# Shaping a nanobody against the GDSL esterase/lipase EXL3

The starting design is a nanobody (VHH) of 121 residues, set against a largely helical patch of EXL3, a GDSL esterase/lipase from Triticinae. The target sequence may cover just one domain of the protein. Every structure and binding outcome here comes from computation, and none from measurement.

Target sequence: MLQTATSSTGQLELFLEYKERLRTLVGEEEMTRVISEGIYFTVMGANDLANNYFAIPLRRHQYDLPSYVKFLVSSAVNFTMKLNDMGAKKIAFIGIPPIGCCPSQRELGSRECEPMRNQAANLFNSEIEKEIHRLDAEQNVQGSKFIYLDIYYNLLDLIQRPGFYDFKEVTEGCCGSTVLNAAIFIKNHPACPNAYDYIFWDSFHPTEKAYNIVVDKLFQQNMQYLM

Starting nanobody: QVQLVESGGGLVQAGGSLRLSCAASGFTFSSHDMHWYRQAPGKEREWVAAIKKGDSATHYADSVKGRFTISRDNAKNTVYLQMNSLKPEDTAVYYCNVRIYKPGSGLIDYWGQGTQVTVSS

The two are predicted to dock like this:
Amino acid sequence: MLQTATSSTGQLELFLEYKERLRTLVGEEEMTRVISEGIYFTVMGANDLANNYFAIPLRRHQYDLPSYVKFLVSSAVNFTMKLNDMGAKKIAFIGIPPIGCCPSQRELGSRECEPMRNQAANLFNSEIEKEIHRLDAEQNVQGSKFIYLDIYYNLLDLIQRPGFYDFKEVTEGCCGSTVLNAAIFIKNHPACPNAYDYIFWDSFHPTEKAYNIVVDKLFQQNMQYLM
Amino acid sequence: QVQLVESGGGLVQAGGSLRLSCAASGFTFSSHDMHWYRQAPGKEREWVAAIKKGDSATHYADSVKGRFTISRDNAKNTVYLQMNSLKPEDTAVYYCNVRIYKPGSGLIDYWGQGTQVTVSS
């Protein structure tokens, strides 16, 4: 997933810019209505765990995992509250996927999902889910709605029951799987002709098919709470 | 609360047939996908077949495709597994499964007690 280096503060600045452009087009009252009726999806934490905590060995020596997770959760809650203060009334927080099951993150020999990365994701998800439910309870009287979207277990369901979803390849990416592939000149992979058989497109990102299935599951599980 | 009770297992000769049933209670049966798994001695539990809610679309593991048929009766809250052309490698305890999303807890698997299927050569 190509993530810009836009910070949470930078994302809030972009949101303010969007609000101002909308206000210019439709006026203050209509801008406020559009912002308050929209549904906002937030994604935070996965890159911090995968890229900052686990990919840099010295970082793991410098930081207690529970303390790092608490910091990430606090940052995510703060961003979510600021978004709400700026007029977003319907906010959905998407949890961290089972990052230990990504092709580049799996156990090298056995190709099993790497348990420490999944444990970290579960710890973050458990803590953020509690905070999202708390925010929902505290802000509901003011017309705000906060939901937690469980991408972890919904994607893990595909990984554990690939035949039910018509997947044949669970552990490897269609366009490359490993740090070794990334460390050498990657041969030109033809367009992955059997992408419908793969859960993962590359070493880290799910295929469009896998994303669509997970989004449909999340929609069926949660969207009545936002309507 | 959620209960799944399998029945219909037994001893059968290779090439024979059995029909398994799973009676479900404690949840809205018609709103959930239903699955069959099996576990042979010393092996991991493996997925066998599933039937979706709604349109009742069916899915099968390659090892049983063409021989097993899953079906459901929403009026009786029961899922069935018709097993034909049985082979000794089909010998296992067969489990009925439902996976239910519970806010705060995630996806929860519920299992029955299992029913033994033994295929003799």

Residues are numbered sequentially along each chain, without an antibody numbering scheme.

The target's F164 is surrounded by the nanobody's D33 and H35 from CDR1, W47 from the framework, and A50, K52 and H59 from CDR2. The target's R161, in a loop, makes hydrogen bonds with the nanobody's H35 and N97, while K53 in CDR2 bonds to the target's Q220. Further along CDR3, R99, Y101 and L107 meet target residues from D150 to R161, along with Q221.

Each step alters the working design, meaning the best one so far, and is compared with it.

## Y101W and G106T

Do Y101W and G106T together leave predicted binding unchanged? No, it drops sharply, and the starting design stays.

In CDR3, Y101 rests against the target's D150 and Q221, while G106 only grazes its D150 and Y153. Tryptophan brings a larger ring without the hydroxyl, and threonine adds a branched side chain where there was none. The variant cannot be placed reliably on the target. Crowding is a possible cause, but either change could be responsible.

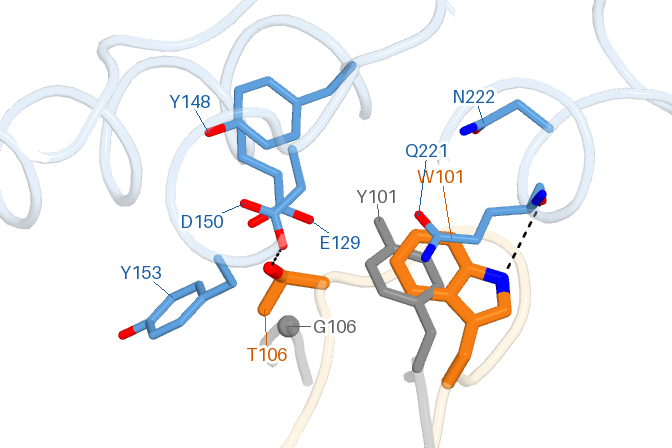
Y101W and G106T near the target's D150, Y153 and Q221, with old side chains in gray, new ones in orange and target residues in blue. The close-ups each come from a single predicted structure, whose polar contacts are dashed; the text follows the consensus of the predictions, so the two can differ.

## H59S

Is H59S tolerated without loss of predicted affinity? Yes, affinity is modelled as about the same. With no clear gain, the change is not kept.

In CDR2, H59 lies against the target's F164 and hydrogen-bonds to its backbone. The shorter serine makes only glancing contact. Losing the ring and the bond costs little, perhaps because several other nanobody residues still surround F164.

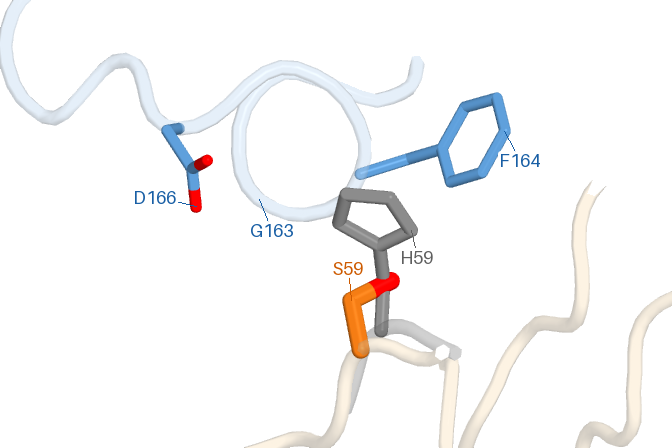
H59S beside the target's G163, F164 and D166.

## H59S and L107Y

Is the pair H59S and L107Y predicted to be affinity-enhancing, affinity-reducing or affinity-neutral? It is affinity-enhancing, and both changes enter the working design.

In CDR3, L107 leans on the target's Y153 and N154. Tyrosine keeps those contacts, extends to the target's D157 and forms hydrogen bonds with its N154, K217 and Q221. A ring tipped with a hydroxyl seems well matched to this polar, helical surface, where leucine can offer only nonpolar contact.

Elsewhere, the nanobody's Y101 gains a hydrogen bond to the target's D150, and its N97 loses the one to R161. S59 again only brushes the target's F164. Since H59S alone made little difference, L107Y is the likely source of the gain.

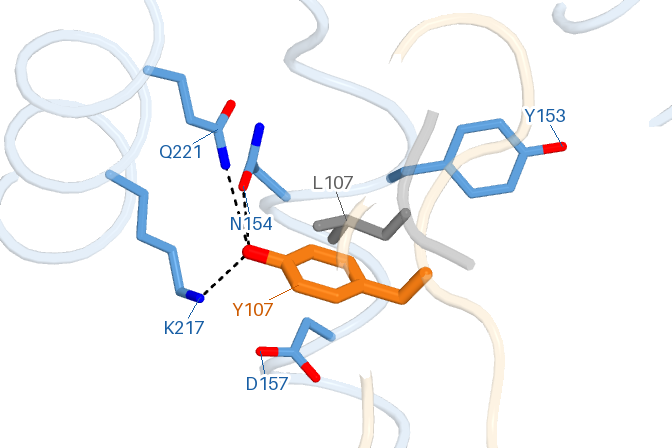
L107Y among the target's Y153, N154, D157, K217 and Q221.

## R99I

Does R99I leave computed binding unchanged? No, it falls steeply, so R99 stays.

This CDR3 arginine forms a salt bridge with the target's D157 and a hydrogen bond with its Q160. It also lies against the target's R161, despite their shared positive charge. Isoleucine would remove that repulsion, but it is short and can make neither polar interaction. No dependable binding position emerges, which suggests that the arginine's polar contacts outweigh the cost of a like-charged neighbour.

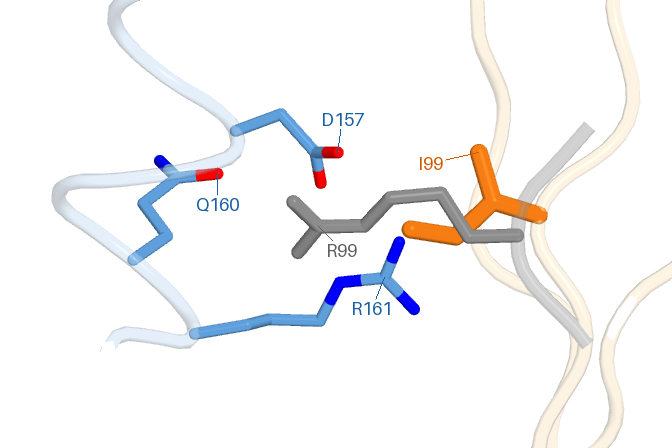
R99I, laid onto the earlier design's pose, beside the target's D157, Q160 and R161.

## Y101L

Is Y101L tolerated without loss of expected affinity? No, much of it is lost, and the change is discarded.

The nanobody's Y101 now hydrogen-bonds to the target's D150 while resting against that residue and Q221. Leucine has neither the hydroxyl nor the flat ring, and the modelled complex becomes uncertain. This lone change shows that the position matters to the prediction, though not which feature of tyrosine matters more.

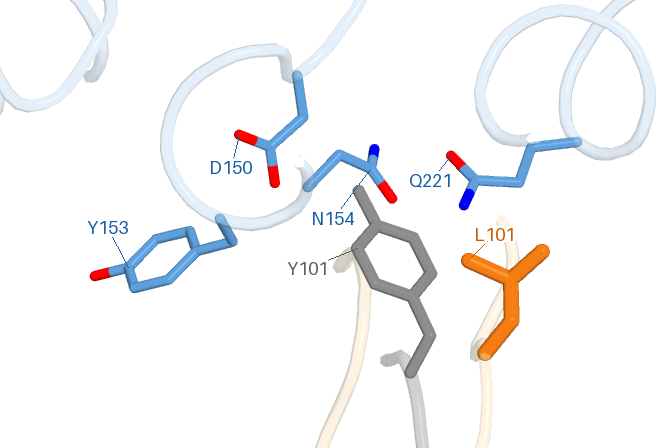
Y101L near the target's D150, Y153, N154 and Q221.

## K53S and Y107L

Are K53S and Y107L together predicted to enhance affinity, reduce it or leave it alone? They reduce it greatly, and neither is kept.

Returning nanobody position 107 to leucine removes the hydroxyl that bonds to the target's N154, K217 and Q221. K53 in CDR2 has no consistent target contact in the working design, although it reached the target's Q220 at the start. The variant has no trustworthy placement. Because leucine was workable in earlier designs, the reversion may not explain the whole loss, and K53S cannot be assumed harmless.

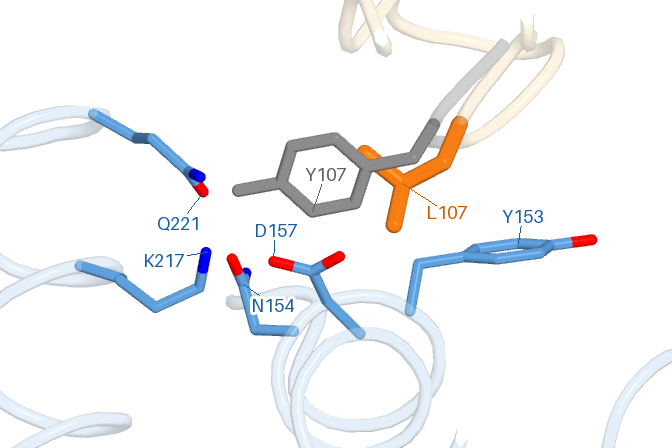
Y107L among the target's Y153, N154, D157, K217 and Q221.

## S59P and R99K

Do S59P and R99K leave modelled binding unchanged? No, it is far weaker, and the working design stands.

The nanobody's S59 only skims the target's F164, but proline would restrict the CDR2 backbone. At position 99, lysine keeps the charge while giving up arginine's broad guanidinium group, which engages the target's D157 and Q160. The nanobody finds no convincing position. Either change could account for that, so this step does not establish that lysine alone is unsuitable.

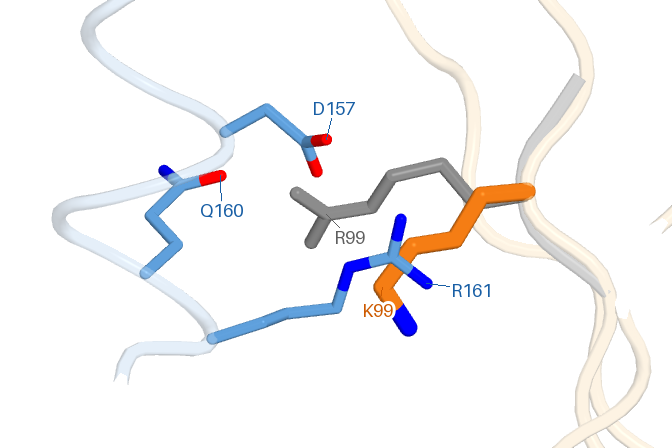
R99K, laid onto the earlier design's pose, beside the target's D157, Q160 and R161.

## R99W and Y101F

Are R99W and Y101F tolerated without loss of predicted affinity? No, the loss is large, and both are set aside.

Tryptophan at nanobody position 99 cannot form the salt bridge to the target's D157. Phenylalanine at 101 keeps a ring but lacks the hydroxyl that bonds to the target's D150. The resulting complex is too uncertain to interpret. The outcome fits a need for polar partners at these acidic residues, without separating the two changes.

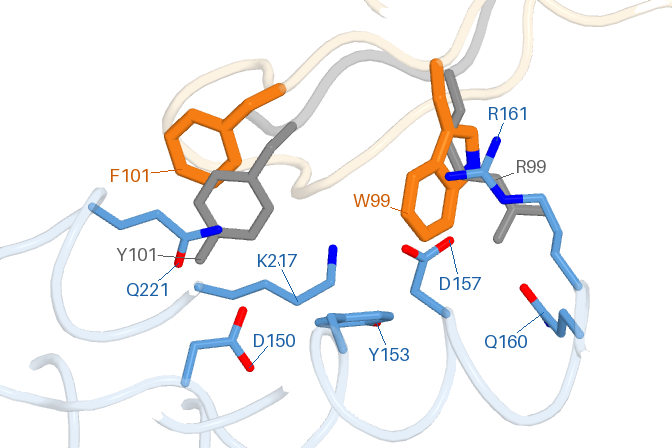
R99W and Y101F, laid onto the earlier design's pose, near the target's D150, D157, Q160, R161 and Q221.

## S59W

Is S59W expected to be affinity-enhancing, affinity-reducing or affinity-neutral? It is strongly affinity-reducing, so serine remains.

The nanobody's S59 makes only light contact with the target's F164, and a large aromatic ring might seem a natural partner for that phenylalanine. Yet the variant cannot be positioned with confidence. Histidine and serine both fit here, so tryptophan may simply exceed the available room.

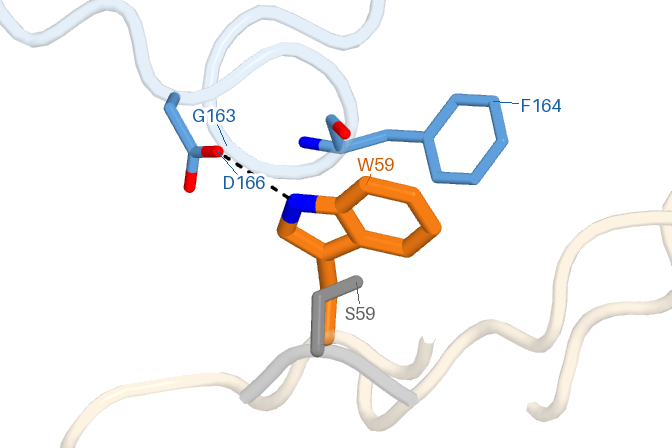
S59W beside the target's G163, F164 and D166.

## D33Y

Does D33Y leave predicted binding unchanged? No, it goes down a long way, and the change is dropped.

D33 in CDR1 sits against the target's F164. Tyrosine replaces a short acidic side chain with a bulky aromatic one, and no reliable arrangement is found. Added bulk may again crowd the space around F164, although the lost charge could also matter.

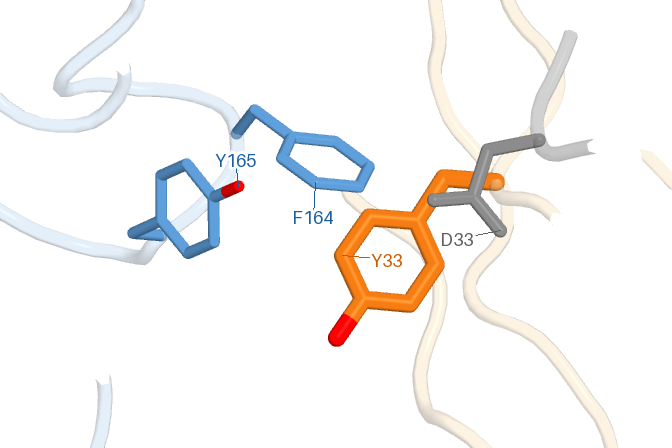
D33Y next to the target's F164 and Y165.

## H35W and Y107H

Are H35W and Y107H tolerated without loss of computed affinity? No, it drops heavily, and neither is carried forward.

H35 in CDR1 touches the target's F164 and hydrogen-bonds to its R161. Tryptophan is larger, and its ring nitrogen cannot accept a hydrogen bond from arginine. At nanobody position 107, histidine is polar but shorter than tyrosine, so it may fall short of the target's K217 and Q221. The modelled fit becomes unreliable, and the two effects cannot be told apart.

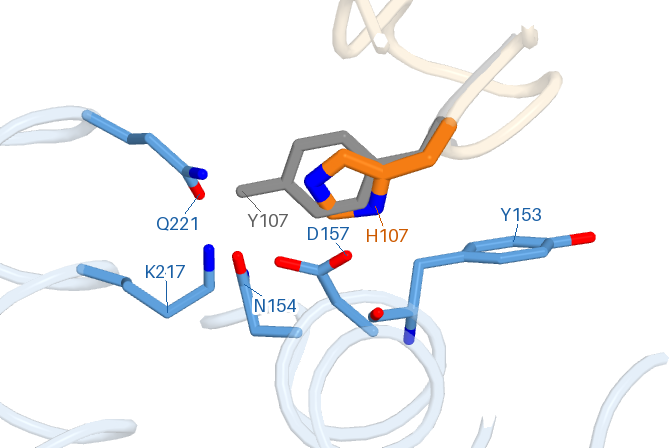
Y107H among the target's Y153, N154, D157, K217 and Q221.

## P103R

Is P103R predicted to be affinity-enhancing, affinity-reducing or affinity-neutral? It is affinity-enhancing, and it joins the working design.

P103 in CDR3 has no lasting contact with the target. Arginine reaches the target's H133 and Y225, lying against both and hydrogen-bonding to H133. Its long side chain and polar tip appear to extend the interface without sacrificing an existing contact. Removing proline may also give the loop freedom to adjust.

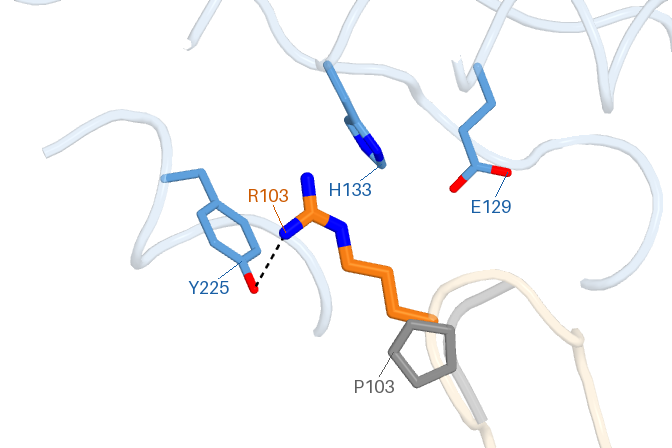
P103R near the target's E129, H133 and Y225.

## K52R

Does K52R leave modelled binding unchanged? No, it declines sharply, so lysine stays.

K52 in CDR2 rests against the target's F164. Arginine keeps both that contact and the positive charge, so the contacts do not explain the loss. Even a conservative substitution can be costly in the predictions.

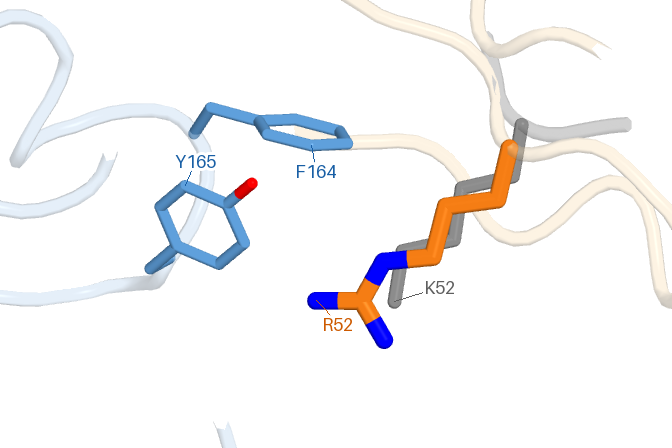
K52R next to the target's F164 and Y165.

## G106Y

Is G106Y tolerated without loss of expected affinity? No, there is a large loss, and glycine is retained.

G106 in CDR3 passes lightly over the target's D150 and Y153. With tyrosine there, the nanobody has no credible placement. The loop may need glycine's flexibility, or there may be little room for a side chain. Either reading also fits the earlier variant containing G106T, though Y101 changed in that step too.

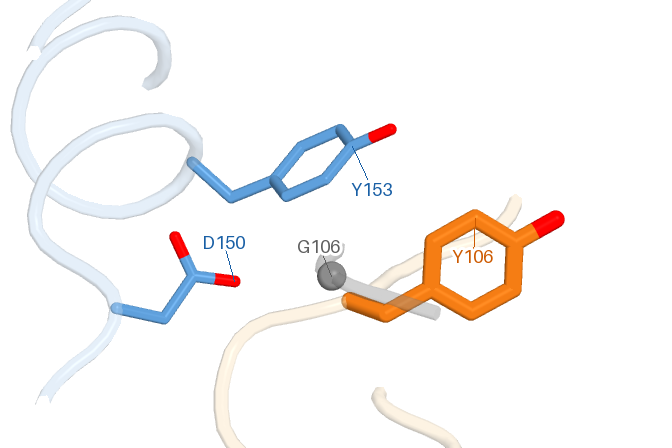
G106Y beside the target's D150 and Y153.

## A50G

Is A50G predicted to be affinity-enhancing, affinity-reducing or affinity-neutral? It is affinity-enhancing, and the working design takes it up.

A50 in CDR2 presses against the target's F164, whereas glycine hardly reaches it. Meanwhile, the nanobody's S59 comes into fuller contact with F164. Removing a methyl group may let the phenylalanine settle more comfortably among its neighbours, so less contact at one position can accompany a better overall fit.

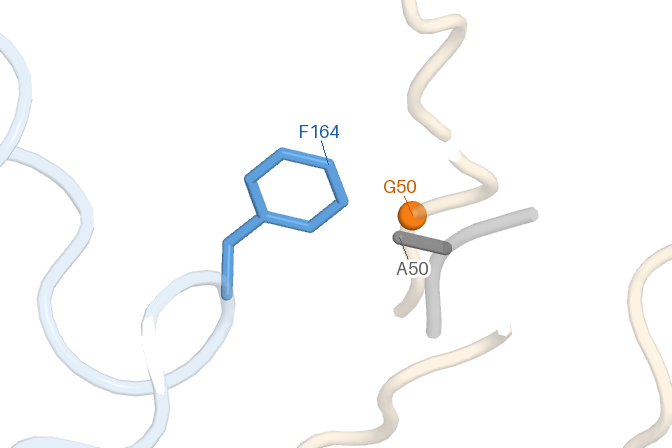
A50G beside the target's F164.

## The resulting design

The best design carries A50G, H59S, P103R and L107Y. It is predicted to bind far better than the starting nanobody, though its modelled interface is only moderately confident.

Final nanobody: QVQLVESGGGLVQAGGSLRLSCAASGFTFSSHDMHWYRQAPGKEREWVAGIKKGDSATSYADSVKGRFTISRDNAKNTVYLQMNSLKPEDTAVYYCNVRIYKRGSGYIDYWGQGTQVTVSS

In this model, the nanobody's S59 hydrogen-bonds to the backbone of the target's F164, and the backbone of its G104 bonds to the target's E129. The bonds from the nanobody's K53 to Q220 and N97 to R161 are present again, and its framework residue Y37 also touches R161.

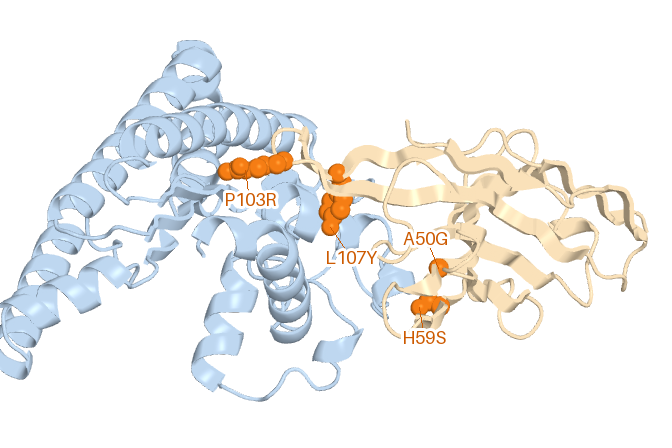
The whole final complex, with the target in pale blue, the nanobody in pale orange and side chains that differ from the start as orange spheres.

## What this target wants from a binder

Around the target's F164, the predictions favor a close fit with little added bulk. That means glycine at nanobody position 50 and serine or histidine at 59, with D33, H35, W47 and K52 retained. Larger residues introduced singly at 33, 52 and 59 all fare much worse.

Along the target's polar surface, the predictions favor long side chains that can hydrogen-bond. The nanobody's R99 pairs with D157 and Q160, Y101 with D150, and Y107 with N154, K217 and Q221. Arginine at 103 extends the interface to the target's H133 and Y225.

The predictions argue against aliphatic replacements for the nanobody's R99 or Y101, a bulky residue at its G106, and giving up its Y107. Substitutions tried only in pairs, including R99K and Y101F, remain unresolved on their own.